Researcher: The site on this heme-binding protein from Hyphomicrobiales mixes greasy leucines and methionines with polar and charged groups. How can a nanobody cover the former without leaving the latter unpaired?

The target sequence is: MDEINYDDVRAAIEVTRSKAQEIGRAFSMAILDSGRNLIAFARLPGAPLGTIEAAQGKAYAAASLGMATQDIDPLVQPGAALYGMPQAHHHPFITFGGGIPFRRGGRLCGAVGVSGGSLDEDIAMATAAVRSLEQAD

The starting nanobody is: EVQLVESGGGLVQAGGSLRLFCAASGFTDSNGLWAWLRQAPGKRREWVALIAPQDGQFYADSVKDRFTISRDNAKNTVSLQMNSLKPEDTAIYFCARLEPPGKLLWGQGTQVTVSS

In silico complex, binder last:
Amino acid sequence: MDEINYDDVRAAIEVTRSKAQEIGRAFSMAILDSGRNLIAFARLPGAPLGTIEAAQGKAYAAASLGMATQDIDPLVQPGAALYGMPQAHHHPFITFGGGIPFRRGGRLCGAVGVSGGSLDEDIAMATAAVRSLEQAD
Amino acid sequence: EVQLVESGGGLVQAGGSLRLFCAASGFTDSNGLWAWLRQAPGKRREWVALIAPQDGQFYADSVKDRFTISRDNAKNTVSLQMNSLKPEDTAIYFCARLEPPGKLLWGQGTQVTVSS
Repeated sequence: MDEINYDDVRAAIEVTRSKAQEIGRAFSMAILDSGRNLIAFARLPGAPLGTIEAAQGKAYAAASLGMATQDIDPLVQPGAALYGMPQAHHHPFITFGGGIPFRRGGRLCGAVGVSGGSLDEDIAMATAAVRSLEQAD
Repeated sequence: EVQLVESGGGLVQAGGSLRLFCAASGFTDSNGLWAWLRQAPGKRREWVALIAPQDGQFYADSVKDRFTISRDNAKNTVSLQMNSLKPEDTAIYFCARLEPPGKLLWGQGTQVTVSS
């Protein structure tokens, strides 16, 4: 199992911070392992309080299903097949865009969740973090 | 073309048990995201159980502790063990495979009828 080390985490947070500076956003970010345990959490000054739980809940959802939250979201809307499924979890399970799993050697290693911008901006920041985590040694 | 086929449905008395099976044919990765859903007469289709790629299992509150989803990777099948059945469990049960980016592949369904 390719365990994420501290340097991998630091690089992912730094890449995400650089992307946030480009777009003018303050964010919260969570990195979870494949068991949905918290590896790291970061919140920039000015990120709204709601981003704290949202970032963690997005990472939790992405790690739980092995899917980006933007792909889960249409399935959990009223009238959709998995409507109500997020509420079956006793952990916040947030399906808005910005939660993305990361893999090494084809194995799910965890997920990143980001909250602080628009959904597209959160996705862009989480994507940068995931790309960093998937490319690290 | 990937096809999902449900089996194991039937008539059972309240309090009884039944096991449903879902077999995939054509092509699929057995370690994917699978779900069981059901549709009772006059009601919308609702999810019942879900098994994730890392064998995480999730259940609707209405079936929790009575139903168990499992997979057999060697046979490319998913099953639903249903215990302590109630008349309210009467429905057509569908197997589904969730494909990125959020597409759902469906089986034809199998009828489960629970008599009082």

Modeller: All structures and binding effects here are computed, not measured. Numbering is sequential along each chain, not an antibody scheme. Each step mutates the binder and is compared with the reference, the best design so far.

Researcher: Do L to V at position 33 and E to Q at position 99 help or hurt?

Modeller: They help, in the prediction, and make the new reference. In CDR1, the smaller V33 keeps leucine's contact with target L65. Binder P53 now meets L65 too, while binder Q54 leaves target L108. Position 99 in CDR3 loses a charge but has no lasting contact either way. Neither mutation can be credited alone.

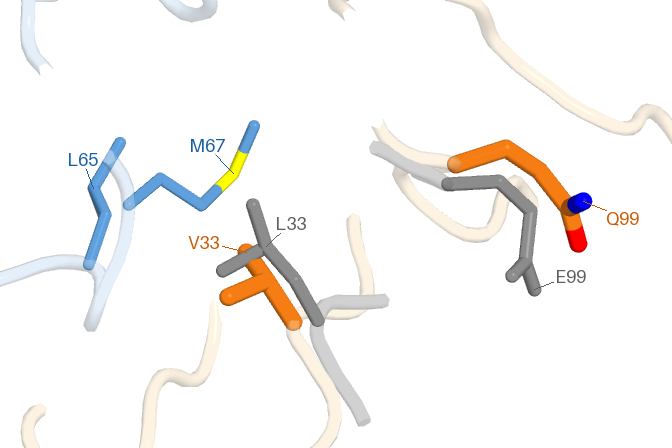
L to V at position 33 and E to Q at position 99 near target L65 and M67, with old side chains gray, new ones orange and target residues blue. These views use one predicted model apiece and draw its polar contacts as dashes; the text goes by what most predictions agree on, which may be fewer bonds.

Researcher: With P to T at position 101 and L to Y at position 104, does the binder hold on more tightly?

Modeller: Seemingly not; its predicted grip loosens sharply. In the reference's CDR3, P101 grazes target D71 and L104 rests against target L75. The variant has no reliable pose, so contacts cannot explain the loss.

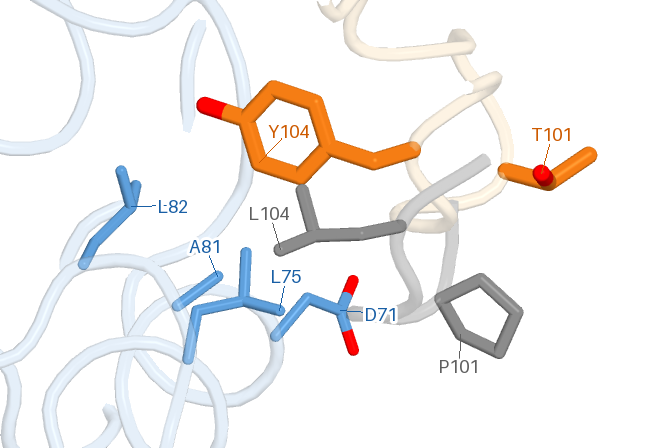
P to T at position 101 and L to Y at position 104, with target D71, L75, A81 and L82.

Researcher: Are F to K at position 58 and L to Y at position 98 good or bad news?

Modeller: Bad news: predicted binding suffers badly. F58 in CDR2 lies against target H89, and L98 in CDR3 against target M67, L75 and L82. The variant cannot be placed with confidence, but a charge replacing the ring, or a bulky tyrosine in that greasy cluster, could be responsible.

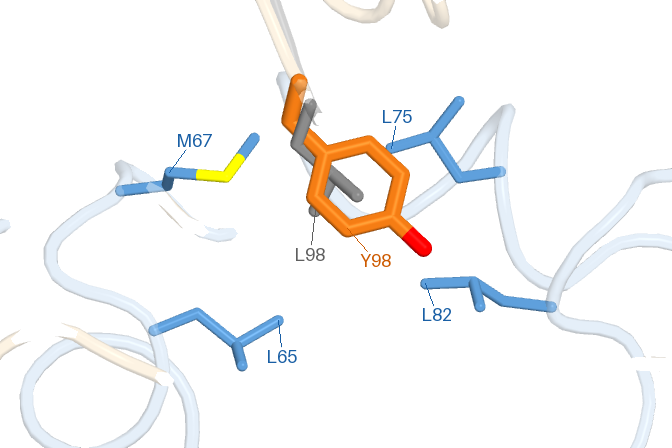
L to Y at position 98, with target L65, M67, L75 and L82.

Researcher: Do N to L at position 31 and G to Y at position 102 help or hurt?

Modeller: They are predicted to hurt. Position 31 in CDR1 makes no steady contact before or after. G102 in CDR3 only brushes target M67, D71 and L75, whereas tyrosine presses against P74 and L75. That added contact doesn't explain the decline; the loop may need glycine's flexibility.

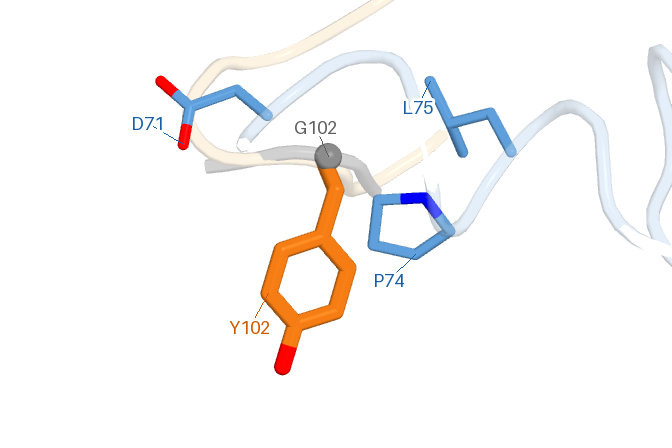
G to Y at position 102, with target D71, P74 and L75.

Researcher: Do N to D at position 31 and Q to G at position 54 tighten the hold?

Modeller: Seemingly not; the modelled grip stays similar. D31 comes just within reach of target G106, R107 and L108, while glycine in CDR2 gives up Q54's hydrogen bond to target S34. Either both matter little or they cancel.

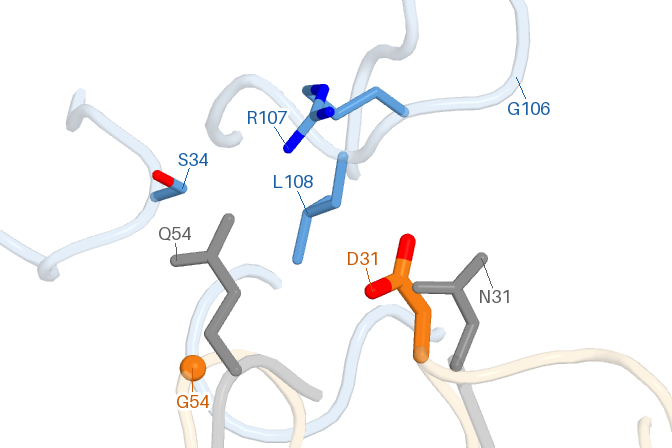
N to D at position 31 and Q to G at position 54, with target S34, G106, R107 and L108.

Researcher: What's the news on K to D at position 103 and L to I at position 104?

Modeller: Neutral, as predicted binding hardly moves. Binder K103 only skims target L75, and aspartate loses that touch. I104 covers L75 as leucine does, and binder Q54 gains a hydrogen bond to target L108's backbone. The charge reversal may be tolerated because it is peripheral.

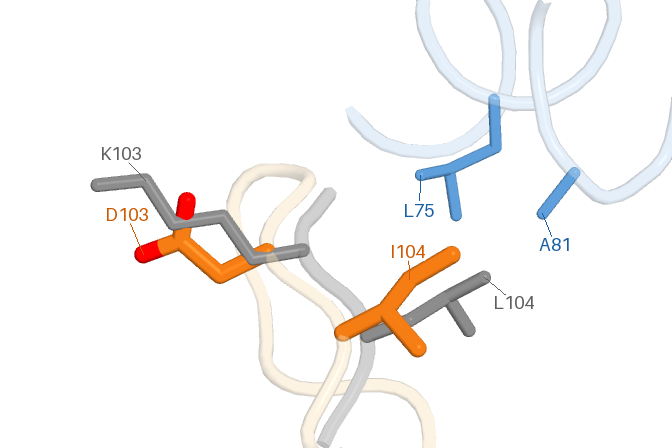
K to D at position 103 and L to I at position 104, with target L75 and A81.

Researcher: Do L to I at position 98 and L to G at position 104 help or hurt?

Modeller: They hurt predicted binding. I98 keeps target L75 but loses M67 and L82, and G104 has no side chain to cover L75. Thinner hydrophobic coverage probably outweighs the new contacts from binder Q54 and F58 to target L108 and S64.

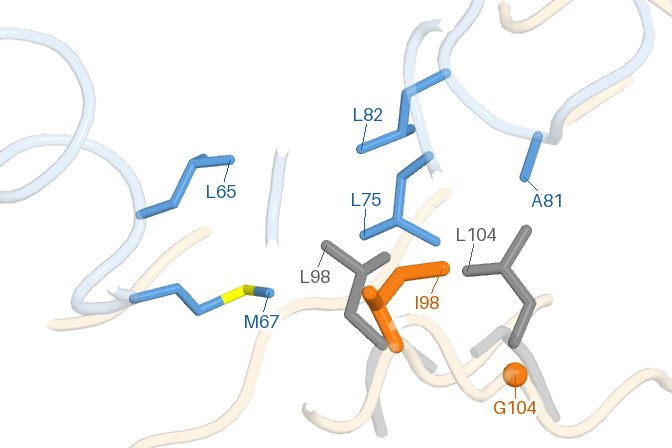
L to I at position 98 and L to G at position 104, with target M67, L75 and L82.

Researcher: Is the grip tighter with V to G at position 33 and A to T at position 35?

Modeller: Apparently not; it is computed to stay similar. Binder positions 33 and 52 lose target L65, and binder L98 loses L75 and L82. However, T35 in CDR1 settles against L82, which alanine hardly reaches, and binder N31 hydrogen-bonds to the backbone of target G106 and L108. These gains may offset the losses.

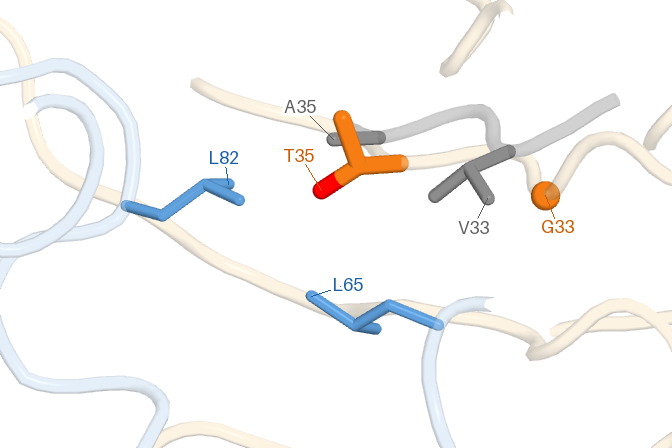
V to G at position 33 and A to T at position 35, with target L65 and L82.

Researcher: Good or bad news for Y to F at position 59 and L to M at position 98?

Modeller: Neither, by prediction. Both rings at CDR2 position 59 merely graze target A88. Flexible, nonpolar M98 keeps leucine's three partners and adds target L65, while binder Q54 bonds to target L108's backbone. The extra contacts bring no clear benefit.

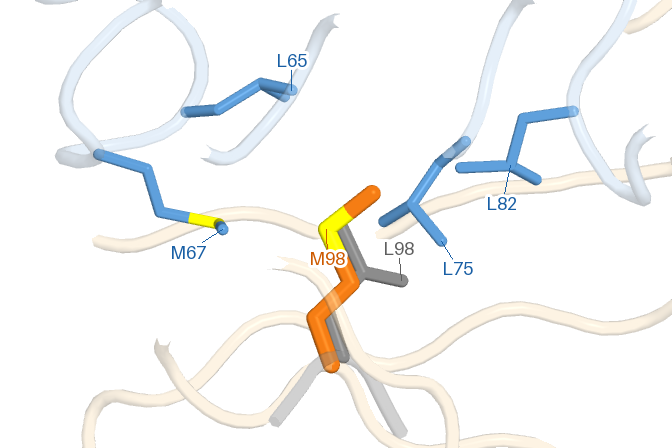
L to M at position 98, with target L65, M67, L75 and L82.

Researcher: Do G to L at position 56 and P to G at position 101 help or hurt?

Modeller: They help predicted binding, and the reference takes both. In CDR2, L56 reaches target R36 and S64, where glycine offers nothing, and binder F58 gains target M85 and F93. Position 101 still only skims target D71. The broader CDR2 surface is a plausible cause, though a freer CDR3 could contribute.

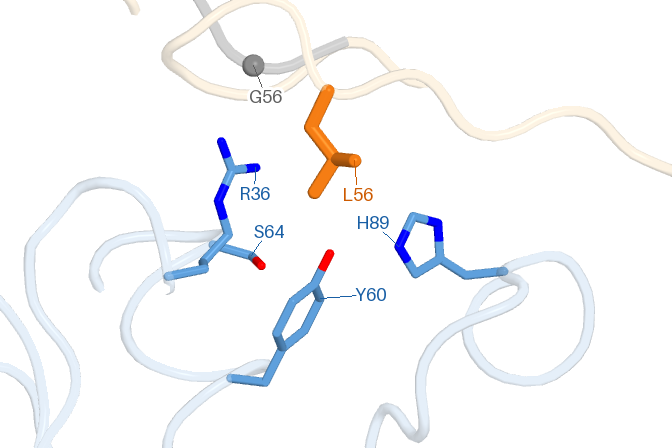
G to L at position 56, with target R36, Y60, S64 and H89.

Researcher: Do A to R at position 52, Q to E at position 57 and L to N at position 104 give a firmer hold?

Modeller: Seemingly not; the predicted hold is far weaker. In CDR2, A52 lightly touches target S64 and L65. Arginine presses on both and hydrogen-bonds to the backbone of target S34, A63 and S64, but the pose shifts. Binder L98 loses target M67 and L75, polar N104 only brushes L75 and A81, and position 57 stays out of contact. The new bonds probably cannot repay the lost hydrophobic packing.

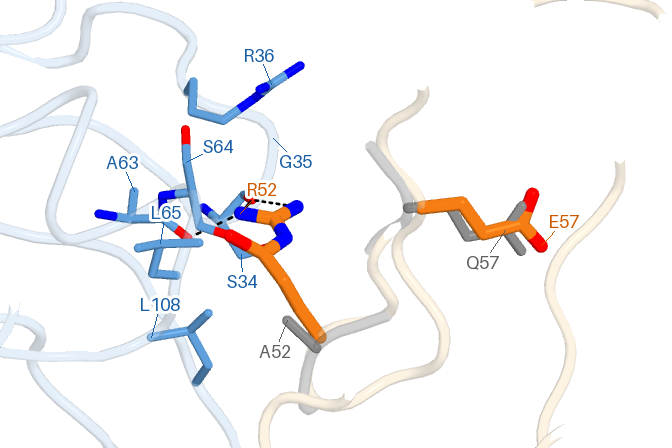
A to R at position 52 and Q to E at position 57 near target S34, A63, S64 and L65, with the old binder laid onto the new pose.

Researcher: What's the news on N to D at position 31, P to K at position 100 and L to I at position 104?

Modeller: Good news: predicted binding rises, and all three enter the reference. D31 forms a salt bridge with target R103, where asparagine has no steady partner. K100 in CDR3 edges up to target D71, and I104 retains target L75. Charge pairing may explain the gain, but D31 also appears in an earlier, neutral variant without that bridge, so context seems to matter.

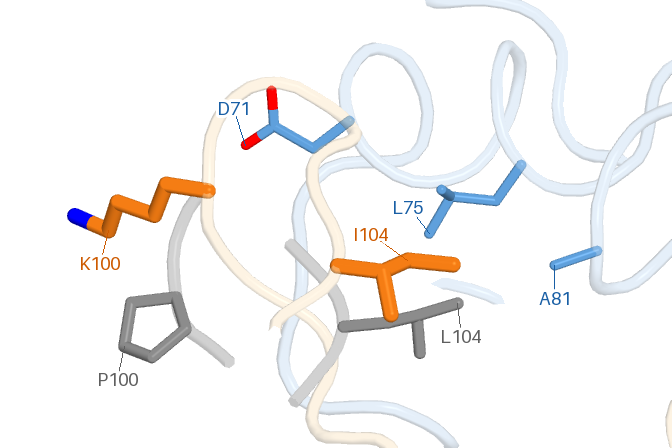
P to K at position 100 and L to I at position 104, with target D71, L75 and A81.

Researcher: Do Q to L at position 54 and Q to T at position 57 help or hurt?

Modeller: Neither, in the model. L54 still lies against target S34 but cannot hydrogen-bond to it, and position 57 remains uninvolved. As with glycine at 54, the bond looks dispensable.

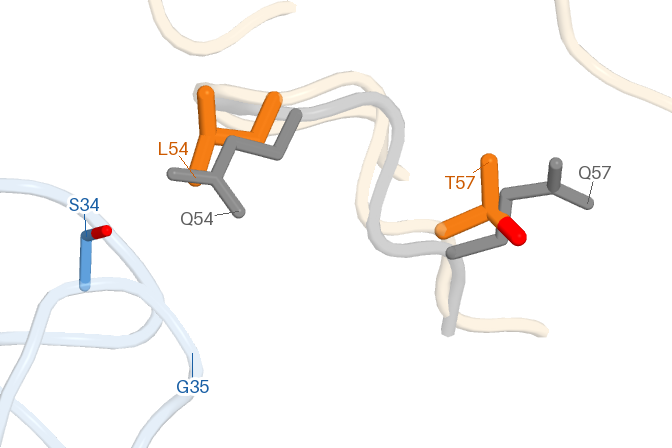
Q to L at position 54 and Q to T at position 57, with target S34 and G35.

Researcher: Does the binder cling more tightly with A to Y at position 52 and L to D at position 56?

Modeller: Seemingly not; predicted binding drops steeply. Beyond alanine's contact with target L65, Y52 reaches R36, S64 and H89, hydrogen-bonding to the last. D56 trades leucine's packing for a salt bridge with target R36. Yet the pose shifts, pulling binder L50 off target L82 and binder P53 off L65 and L108. Like arginine, tyrosine may be too large at 52.

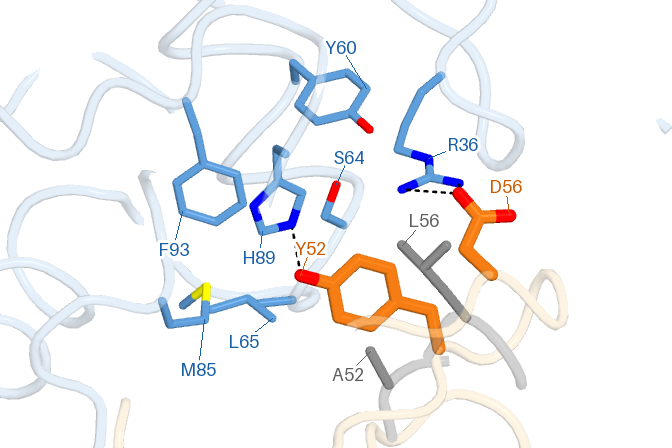
A to Y at position 52 and L to D at position 56, with target R36, S64, L65 and H89.

Researcher: Are L to M at position 98 and G to K at position 101 good or bad news?

Modeller: Neutral news for predicted binding. M98 again preserves contact with target M67, L75 and L82. K101 turns a glancing touch on target D71 into a hydrogen bond, though through its own backbone rather than its charged tip.

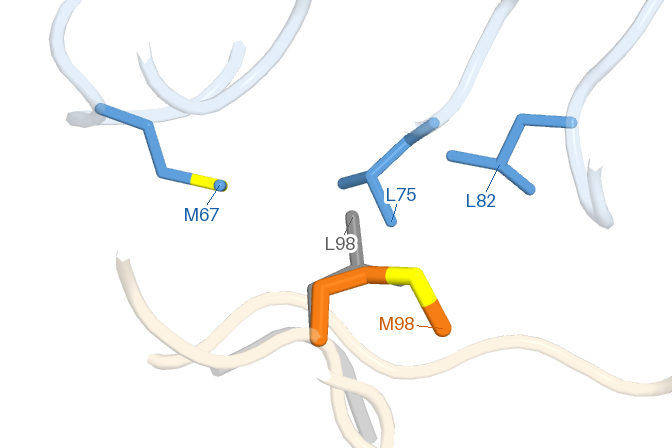
L to M at position 98, with target M67, L75 and L82.

Researcher: Do P to Q at position 53 and G to E at position 102 help or hurt?

Modeller: They are expected to hurt. Q53 in CDR2 keeps proline's partners, target L65 and L108, and adds backbone hydrogen bonds with R36 and S64. E102 meets target P74. But binder D31 loses its salt bridge, A52 its contact with target L65 and Q54 its bond to target S34. Proline's rigidity may organize these neighbours, though losing glycine at 102 could also cost.

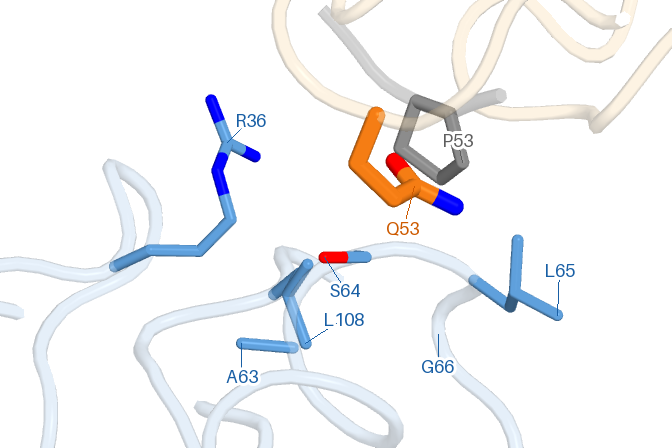
P to Q at position 53, with target R36, S64, L65 and L108.

Researcher: Do V to W at position 33, L to I at position 50 and G to D at position 102 strengthen the grip?

Modeller: Seemingly not; the computed grip is much looser. W33 keeps valine's partners, target L65 and M67, and bonds to L65's backbone, but binder A52 and P53 lose L65. CDR2 position 50 swaps target L82 for M85, and D102 sits close to the like charge of target D71. Crowding and repulsion are both plausible.

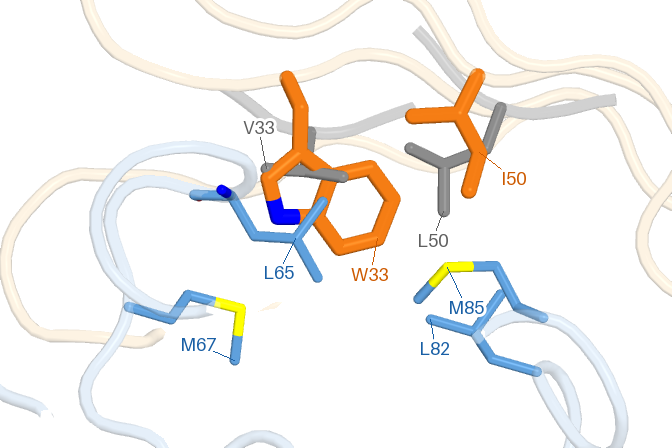
V to W at position 33 and L to I at position 50, with target L65, M67, L82 and M85.

Researcher: What's the news on V to F at position 33 and L to F at position 50?

Modeller: Bad news: predicted binding falls heavily. F33 keeps target L65 but exchanges M67 for G66, and F50 leaves target L82 for L65 and M85. Binder A52, L56 and F58 lose target L65, S64 and M85, respectively. The rings seem to displace their neighbours.

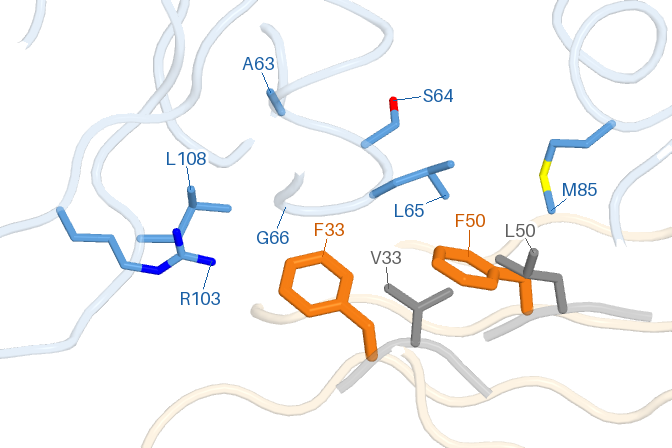
V to F at position 33 and L to F at position 50, with target S64, L65, G66 and M85.

Researcher: Which design comes out best?

Modeller: The reference carrying D31, V33, L56, Q99, K100, G101 and I104. It is predicted to bind far better than the start, with a confidently modelled interface.

Its sequence is: EVQLVESGGGLVQAGGSLRLFCAASGFTDSDGVWAWLRQAPGKRREWVALIAPQDLQFYADSVKDRFTISRDNAKNTVSLQMNSLKPEDTAIYFCARLQKGGKILWGQGTQVTVSS

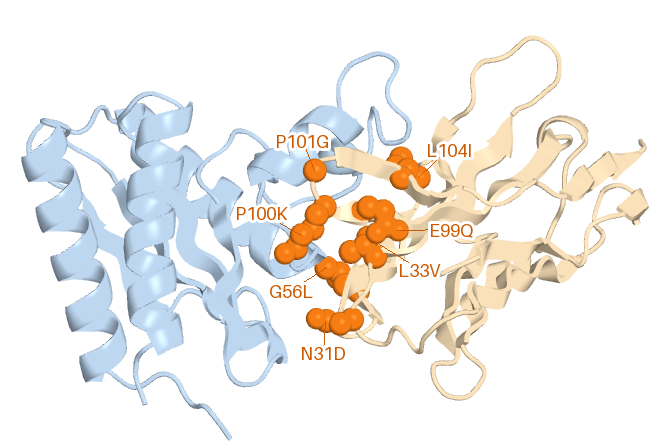
The final complex, with the target pale blue, the binder pale orange and side chains that differ from the start as orange spheres.

Researcher: So what does this target want from a binder?

Modeller: The predictions favor closely fitted hydrophobic coverage. Binder V33, A52 and P53 surround target L65. Leucine or methionine at 98 spans target M67, L75 and L82, supported by leucine at 50 and leucine or isoleucine at 104. Binder L56 covers target R36 and S64, and F58 meets target M85, H89 and F93. Framework L37, W47 and W106, never varied here, cover the target stretch from A81 to A88. At the rim, complementary charge appears useful, notably binder D31 against target R103.

With mutations always arriving together, individual blame is an inference. Still, the predictions argue against bulky side chains at 33 and 52, aromatics at 50 and 98, and replacing glycine at 102, especially with an acid beside target D71. They also disfavor trading well-seated hydrophobic contacts for extra hydrogen bonds or salt bridges.